Researcher: The target is the Activator of Hsp90 ATPase homologue 1/2-like C-terminal domain-containing protein, from bacteria.

Target sequence: MTLTPLKFEHRIEITAAPDAVLEAFFNPAALEIWWDTVRSVTTPRPLGVYAIEWRTTPFRDELLGTLGGVFYGTVMEFQPGREFFVAEAYWLPPQSNPFGPMALEVSCQVKGPGTSLTVCQSGSDSSDRWERYYGLISSGWKSSLAALKQYLEGEHPHSPPQTKGLSMTGKQQDL

Starting minibinder: MTYEYEIKVYVEGNIAYFYVRSENGRYAVRVNLGDGTLAPFAFKVPAEDEEEVLEVIEDVVREARRRSRR

Folding the sequences together gives this model.
Amino acid sequence: MTLTPLKFEHRIEITAAPDAVLEAFFNPAALEIWWDTVRSVTTPRPLGVYAIEWRTTPFRDELLGTLGGVFYGTVMEFQPGREFFVAEAYWLPPQSNPFGPMALEVSCQVKGPGTSLTVCQSGSDSSDRWERYYGLISSGWKSSLAALKQYLEGEHPHSPPQTKGLSMTGKQQDL
Amino acid sequence: MTYEYEIKVYVEGNIAYFYVRSENGRYAVRVNLGDGTLAPFAFKVPAEDEEEVLEVIEDVVREARRRSRR
């Protein structure tokens, strides 16, 4: 029984222009700050690469092993200030086989003085490892979106928190 | 019954990439234009969209083959 694919949706309101919100997913300097990336290759156009790397964590999940690694896929739609869509996405954990395929949808709608940002991620597997993965990345997205909000609304705080929320793959790297 | 699709086609080399948005979701398909073979596709086209999407793909492949015979 495959599916309906496992999917989740997060919505957050950010007091920033939709262009700035969406651009933060493709700006290397922004990604290092709000998403705590080690490296990224993000090309905002159809057929562009979307690849994000996080540090391997000392934390080890019982089912997934060590966390961190790379999330990558192909941008199949990009509309500045409005949305992007990544298809054929995979998570490459540091020491195990890739998880995927997945899709990532990110969209912005003007809401009052800012943006209603929606993130939806879906996959095609329902195994225990996939369910654990989805639980982790759903929790990680909540933390990551809170960090994005703080980054965009904080006007570059003088002493920003040194810890970031979990990566898009649900990694926690605070300790 | 008629329903709307947004289909965008991007060609790179001998591969055509289809981005599709419909009431049933967003997804992408890859097709080899030389022989019409679908590249392995890990995320399935929804069953409700399959006939319409395959028809568009066939049209694109047919057009590509027509051009190569000139």

Modeller: All structures and binding outcomes here are computed predictions, not laboratory measurements.

Researcher: The binder's Tyr17 rests on target Leu47 and Met76. Its Arg26 forms salt bridges with target Glu83 and Glu105 and lies against Phe85. Is predicted binding preserved, improved or reduced by Tyr17Phe with Arg26Ile?

Modeller: Reduced, with no reliable bound arrangement emerging. Removing a positive charge beside two glutamates may hurt, but so may losing the tyrosine hydroxyl. The start remains the working design.

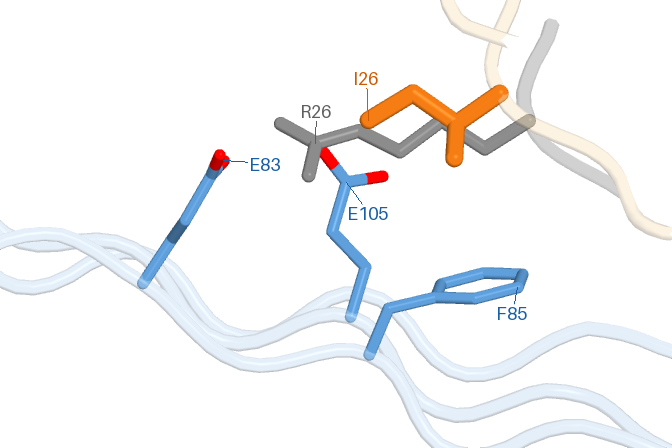
Arg26Ile beside Glu83, Phe85 and Glu105, with the old side chain gray, the new one orange and target residues blue. These views use one predicted model apiece and draw its polar contacts as dashes; the description keeps to bonds found in a majority of the models.

Researcher: The binder's Phe41, in a loop, touches target Glu88. Does the Phe41Met variant bind more tightly in the model?

Modeller: Yes, more tightly. Met41 contacts target Thr74, Met76, Ala87 and Glu88, and forms a backbone-to-backbone hydrogen bond with Glu88. A flexible chain probably fits here better than a rigid ring. This becomes the working design.

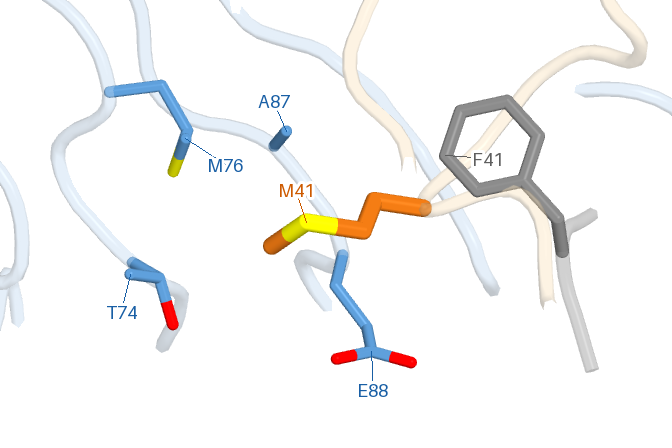
Phe41Met near target Thr74, Met76, Ala87 and Glu88, with the old binder laid onto the new pose.

Researcher: The binder's Glu6 sits near the like-charged target Glu77, and its Ala28 touches target Met76. How does Glu6Asn with Ala28Phe compare in predicted affinity?

Modeller: It falls far short of the working design, and the model cannot place it confidently. Removing a repulsion should help, so I suspect crowding by the ring, though neither change is isolated.

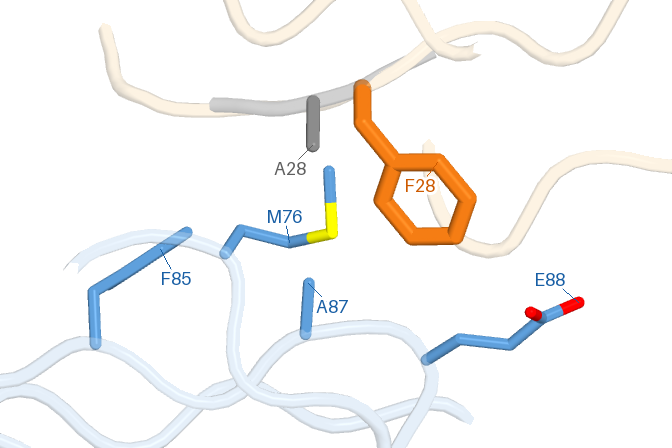
Ala28Phe near target Met76, Phe85, Ala87 and Glu88.

Researcher: Arg21, on the binder's second strand, makes a salt bridge with target Glu83. What does Arg21His do to predicted binding?

Modeller: It is roughly preserved. His21 makes no lasting contact with the target, which suggests this bridge is dispensable. The working design keeps arginine.

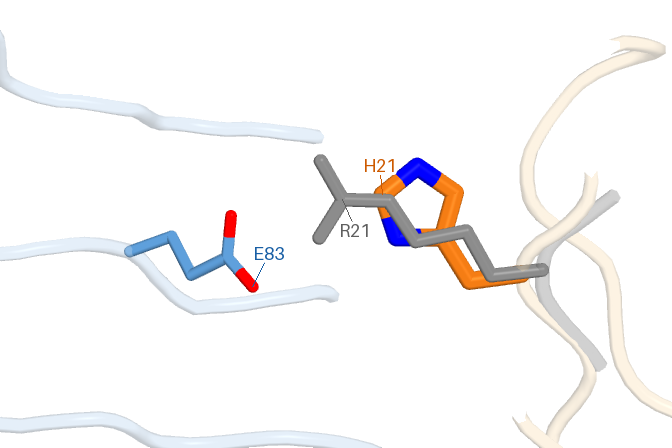
Arg21His beside target Glu83.

Researcher: Does Arg21Ile, replacing that same partner of target Glu83, give tighter modelled binding?

Modeller: No, weaker. Ile21 has no persistent target contact either. Since histidine gives up the bridge without penalty, that loss alone cannot explain it. A nonpolar side chain may be less welcome near the acid.

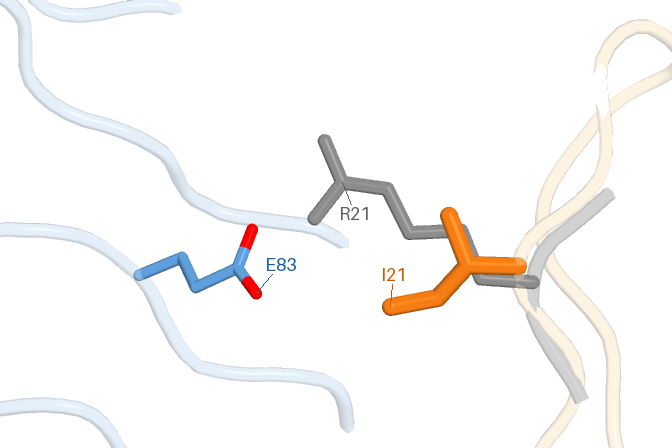
Arg21Ile beside target Glu83.

Researcher: And how does Arg21Gly, with no side chain to offer target Glu83, compare in expected affinity?

Modeller: It falls short. Gly21 makes no stable contact, and the binder's Ala42 loses touch with target Met102. Glycine may loosen the strand, but the contacts leave the differences among these substitutions largely unexplained.

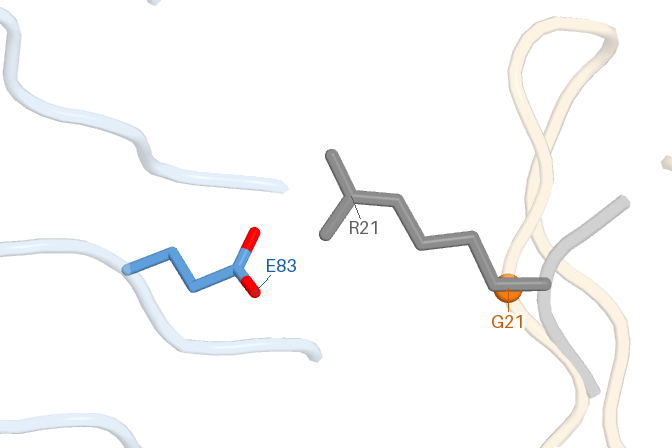
Arg21Gly beside target Glu83.

Researcher: The binder's Ala28 rests on target Met76, while its Phe43 brushes target Ala103, Ser122 and Gly123. Do Ala28Asn and Phe43Leu together preserve, improve or reduce predicted binding?

Modeller: They reduce it greatly. Asn28 touches target Ala87 and hydrogen-bonds to Glu88, and Leu43 meets target Ser122. However, the binder's Met41 loses its backbone hydrogen bond and its contacts with target Met76 and Ala87. The new contacts seem a poor exchange, whichever change is responsible.

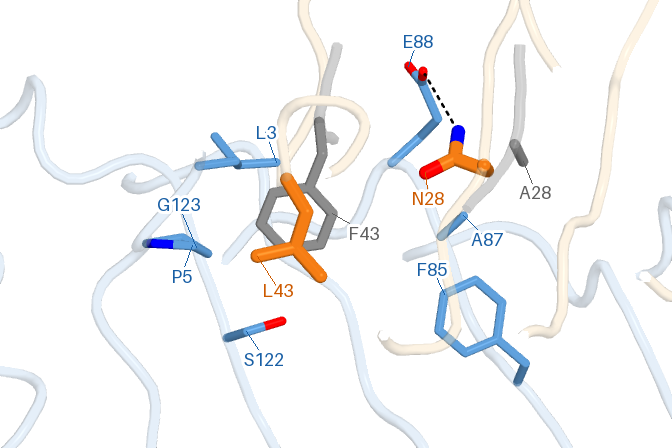
Ala28Asn and Phe43Leu near target Ala87, Glu88, Ser122 and Gly123.

Researcher: The binder's Ile15 has no regular target contact, and its Arg26 bridges target Glu83 and Glu105 over Phe85. Is Ile15Thr with Arg26Lys predicted to bind more tightly?

Modeller: Yes, and both changes enter the working design. Lys26 keeps the two salt bridges and the packing, while Thr15 stays off the target. The contacts do not explain the gain or say which change earns it.

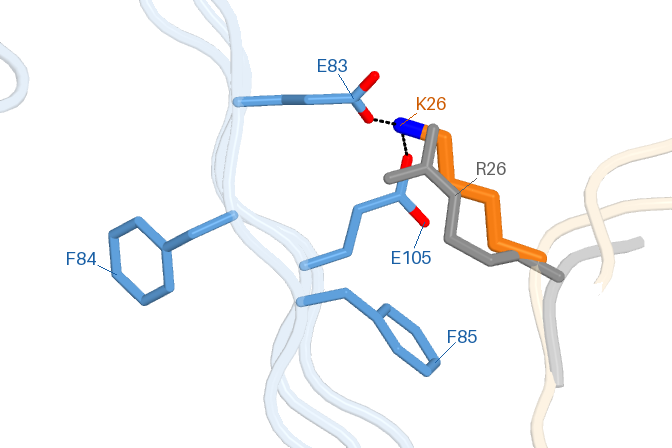
Arg26Lys among target Glu83, Phe85 and Glu105.

Researcher: Lys26 now holds those bridges from the binder's third strand. Where does Lys26Val stand in predicted affinity?

Modeller: Far below the working design. Val26 still touches target Phe85 and Glu105, but both bridges vanish. This single change suggests that packing is not enough, and that the acidic pair needs a long, positive side chain.

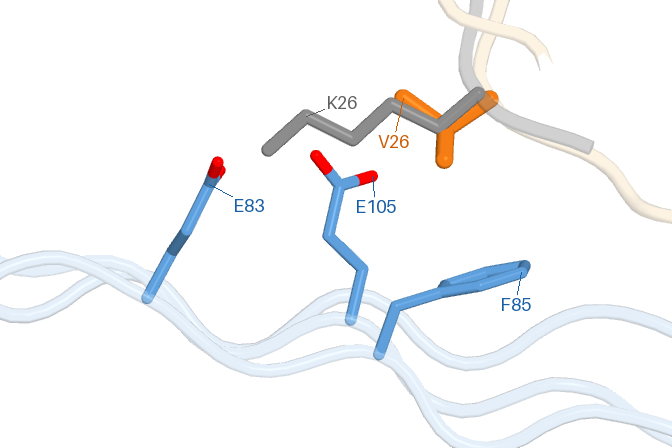
Lys26Val among target Glu83, Phe85 and Glu105.

Researcher: The binder's Tyr27 only grazes target Phe85, and its Ala28 meets target Met76. What happens to modelled binding with Tyr27Phe and Ala28Trp?

Modeller: It is reduced. Phe27 remains marginal, while Trp28 spreads over target Phe85, Ala87, Glu88 and Ala103. The binder's Met41 again loses target Met76 and its backbone hydrogen bond. The large ring may be displacing the loop, though Tyr27Phe could contribute.

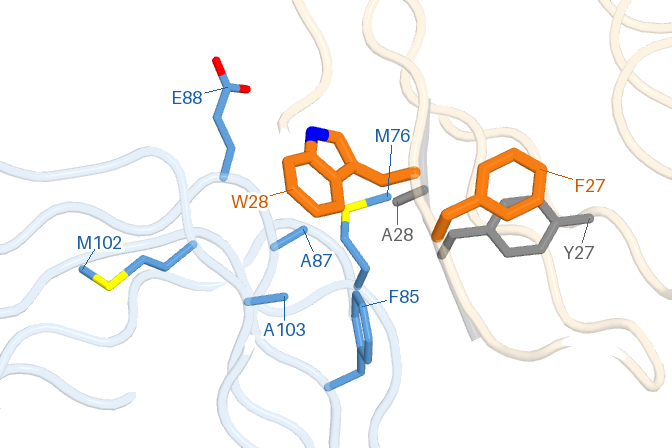
Ala28Trp and Tyr27Phe near target Met76, Phe85, Ala87, Glu88 and Ala103.

Researcher: Does Ala28Ile alone, at that contact with target Met76, tighten predicted binding?

Modeller: No, it weakens it greatly. Ile28 keeps target Met76 and adds Ala87 and Glu88, yet the binder's Met41 suffers the same two losses. Positions 28 and 41 seem to compete for one patch. Every larger residue tried at 28 accompanies a setback, although the penalty does not track size.

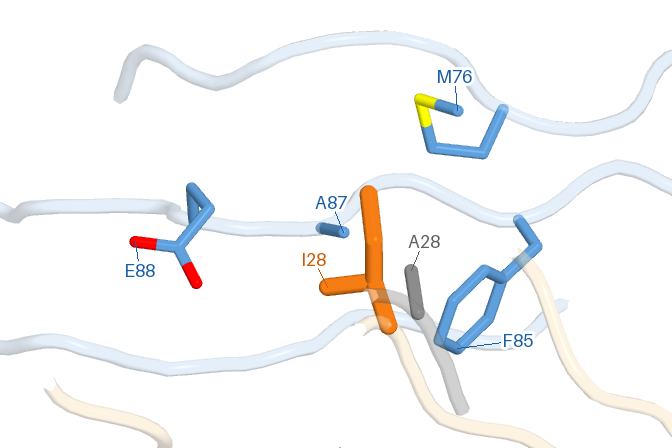
Ala28Ile near target Met76, Ala87 and Glu88.

Researcher: The binder's Tyr27 skims target Phe85, and its Ala42 lies against target Met102 and Ala103. How does Tyr27Asp with Ala42Val compare in computed affinity?

Modeller: It falls far short. Asp27 hardly reaches target Phe85, and Val42 keeps Ala103 but trades Met102 for Ala87. Aspartate could destabilize the strand or be repelled by this acidic face, or valine could crowd the loop.

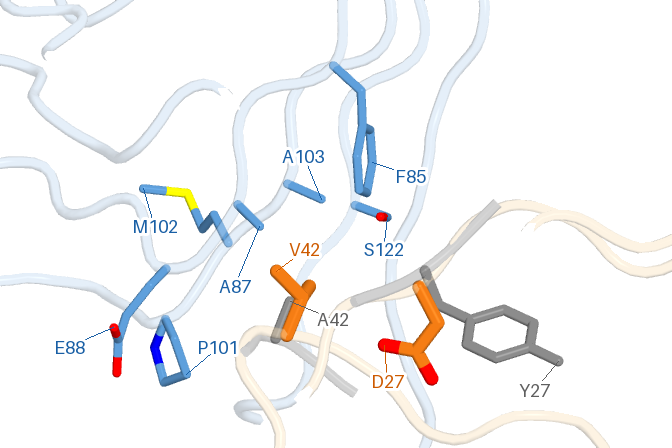
Ala42Val and Tyr27Asp near target Phe85, Ala87, Met102 and Ala103.

Researcher: The binder's Glu12 touches target Leu47, and its Arg30 forms a salt bridge with target Glu88. Is predicted binding preserved, improved or reduced after Glu12Lys and Arg30His?

Modeller: Reduced. Lys12 still touches target Leu47, and His30 packs against Glu88 with a hydrogen bond in place of the bridge. Binder residues 28 and 41 both lose target Met76. The shorter, mostly neutral histidine may anchor less well, but its effect is not isolated.

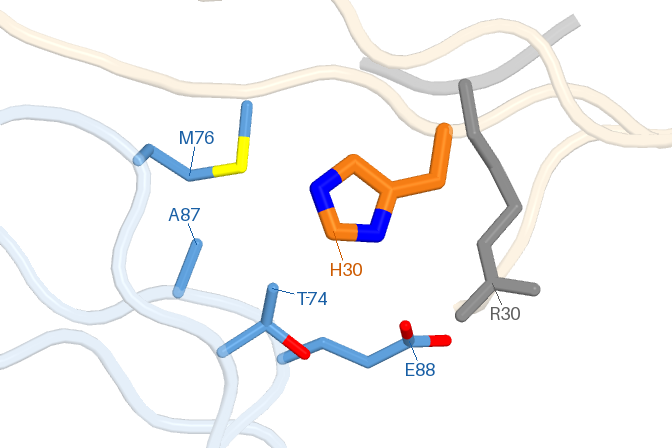
Arg30His near target Met76 and Glu88.

Researcher: The binder's Lys8 pairs with target Glu77, and its Lys26 with target Glu83 and Glu105. Should we expect tighter binding from Lys8Arg with Lys26Arg?

Modeller: No, weaker. Both arginines retain the bridges and packing, so the contacts offer no explanation. A preference for lysine at 26 would fit the earlier gain, but both comparisons involve a second change.

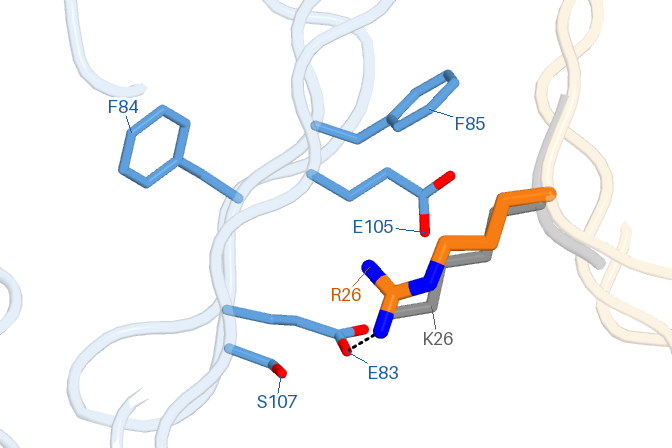
Lys26Arg among target Glu83, Phe85 and Glu105.

Researcher: Now Lys26Arg, at the same acidic pair, comes with Met41Ile. The binder's Met41 covers target Met76, Ala87 and Glu88. How does predicted affinity compare?

Modeller: It falls far short. Arg26 keeps target Glu83 and Phe85 but loses Glu105. Ile41 retains the backbone hydrogen bond, yet neither it nor the binder's Ala28 reaches target Met76. That bond alone appears insufficient, and either change could be at fault.

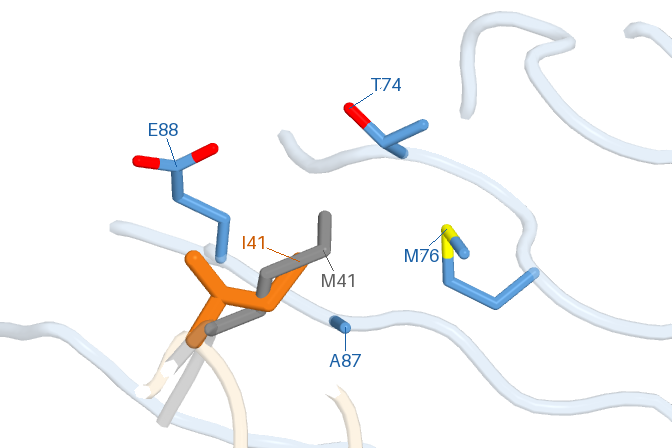
Met41Ile near target Thr74, Met76, Ala87 and Glu88.

Researcher: The binder's Tyr17 rests on target Leu47, and its Phe43 lightly touches target Pro5, Ala103 and Ser122. How do Tyr17Met and Phe43Tyr affect modelled binding?

Modeller: They reduce it. Met17 extends from target Leu47 to Met76 and Glu88, while Tyr43 stays peripheral. Binder residues 28 and 41 lose target Met76, and the backbone hydrogen bond from Met41 disappears. Met17 may intrude on their patch, though Tyr43 cannot be ruled out.

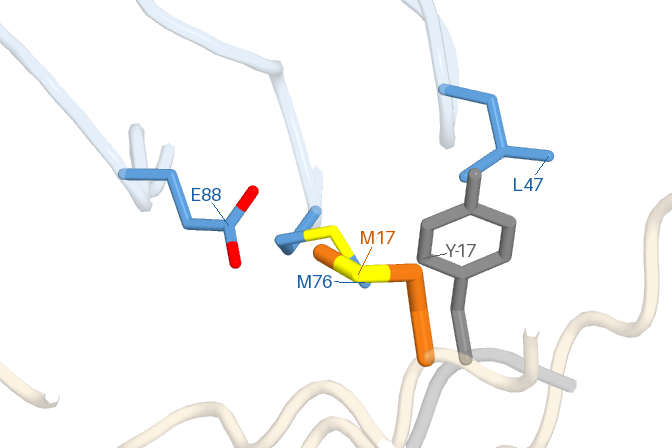
Tyr17Met near target Leu47, Met76 and Glu88.

Researcher: Tyr10, on the binder's first strand, covers target Pro46 and Leu47, and its Tyr27 grazes target Phe85. Does the model give Tyr10Asn with Tyr27Val a tighter hold?

Modeller: No, a much weaker one. Asn10 keeps only target Leu47, and Val27 has no consistent contact. A small polar residue probably covers this nonpolar spot poorly, though losing the ring at 27 may also matter.

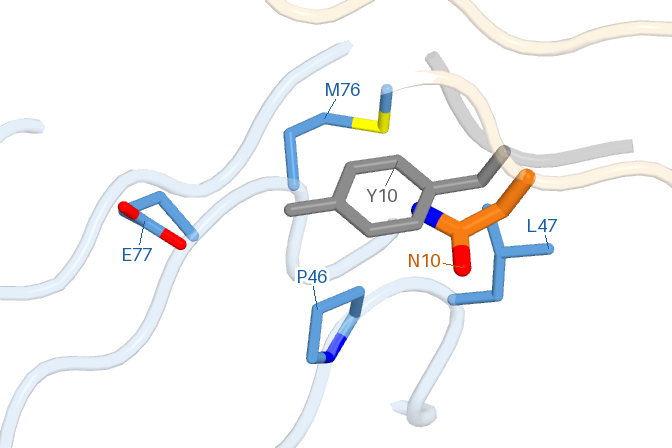
Tyr10Asn near target Pro46 and Leu47.

Researcher: The binder's Glu23 sits in a loop with no sustained target contact, and its Ala42 meets target Met102 and Ala103. How does Glu23Pro with Ala42Gly compare in predicted affinity?

Modeller: It outperforms the working design, and both changes are kept. Pro23 stays off the target and Gly42 merely brushes target Glu88 and Pro101, but the binder's Phe43 now settles against target Met102, Ala103 and Ser122. Glycine may let that ring move in, while proline may stiffen its own loop. Their contributions cannot be separated.

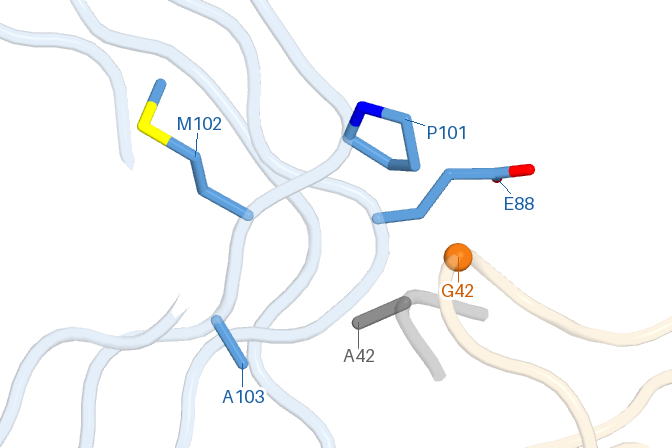
Ala42Gly near target Glu88, Pro101, Met102 and Ala103.

Researcher: Which design is best overall?

Modeller: That one, carrying Ile15Thr, Glu23Pro, Arg26Lys, Phe41Met and Ala42Gly. It is predicted to bind far better than the start, with a confidently modelled interface.

Final sequence: MTYEYEIKVYVEGNTAYFYVRSPNGKYAVRVNLGDGTLAPMGFKVPAEDEEEVLEVIEDVVREARRRSRR

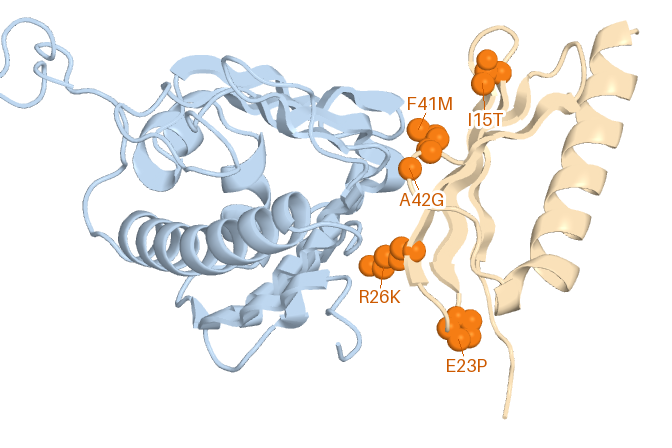
The final complex, with the target pale blue, the binder pale orange and side chains that differ from the start as orange spheres.

Researcher: What does this target want from a binder?

Modeller: The predictions favor positive side chains facing its glutamates. The clearest case is binder position 26, where lysine spans target Glu83 and Glu105. The binder's Lys8 and Arg30 pair with target Glu77 and Glu88, while position 21 tolerates histidine.

They also favor well-fitted nonpolar packing. The binder's Tyr10 and Tyr17 cover target Leu47, and its Tyr19 lies across target Met76, Glu77 and Phe85. A small Ala28 leaves room for the flexible Met41 to reach target Met76 and hydrogen-bond through its backbone to Glu88. With glycine at 42, the binder's Phe43 lies on target residues 101 to 103, Ser122 and Gly123.

The predictions argue against removing the charge at 26, putting isoleucine or glycine at 21, enlarging 28, or gaining contacts at the expense of those made by the binder's Met41.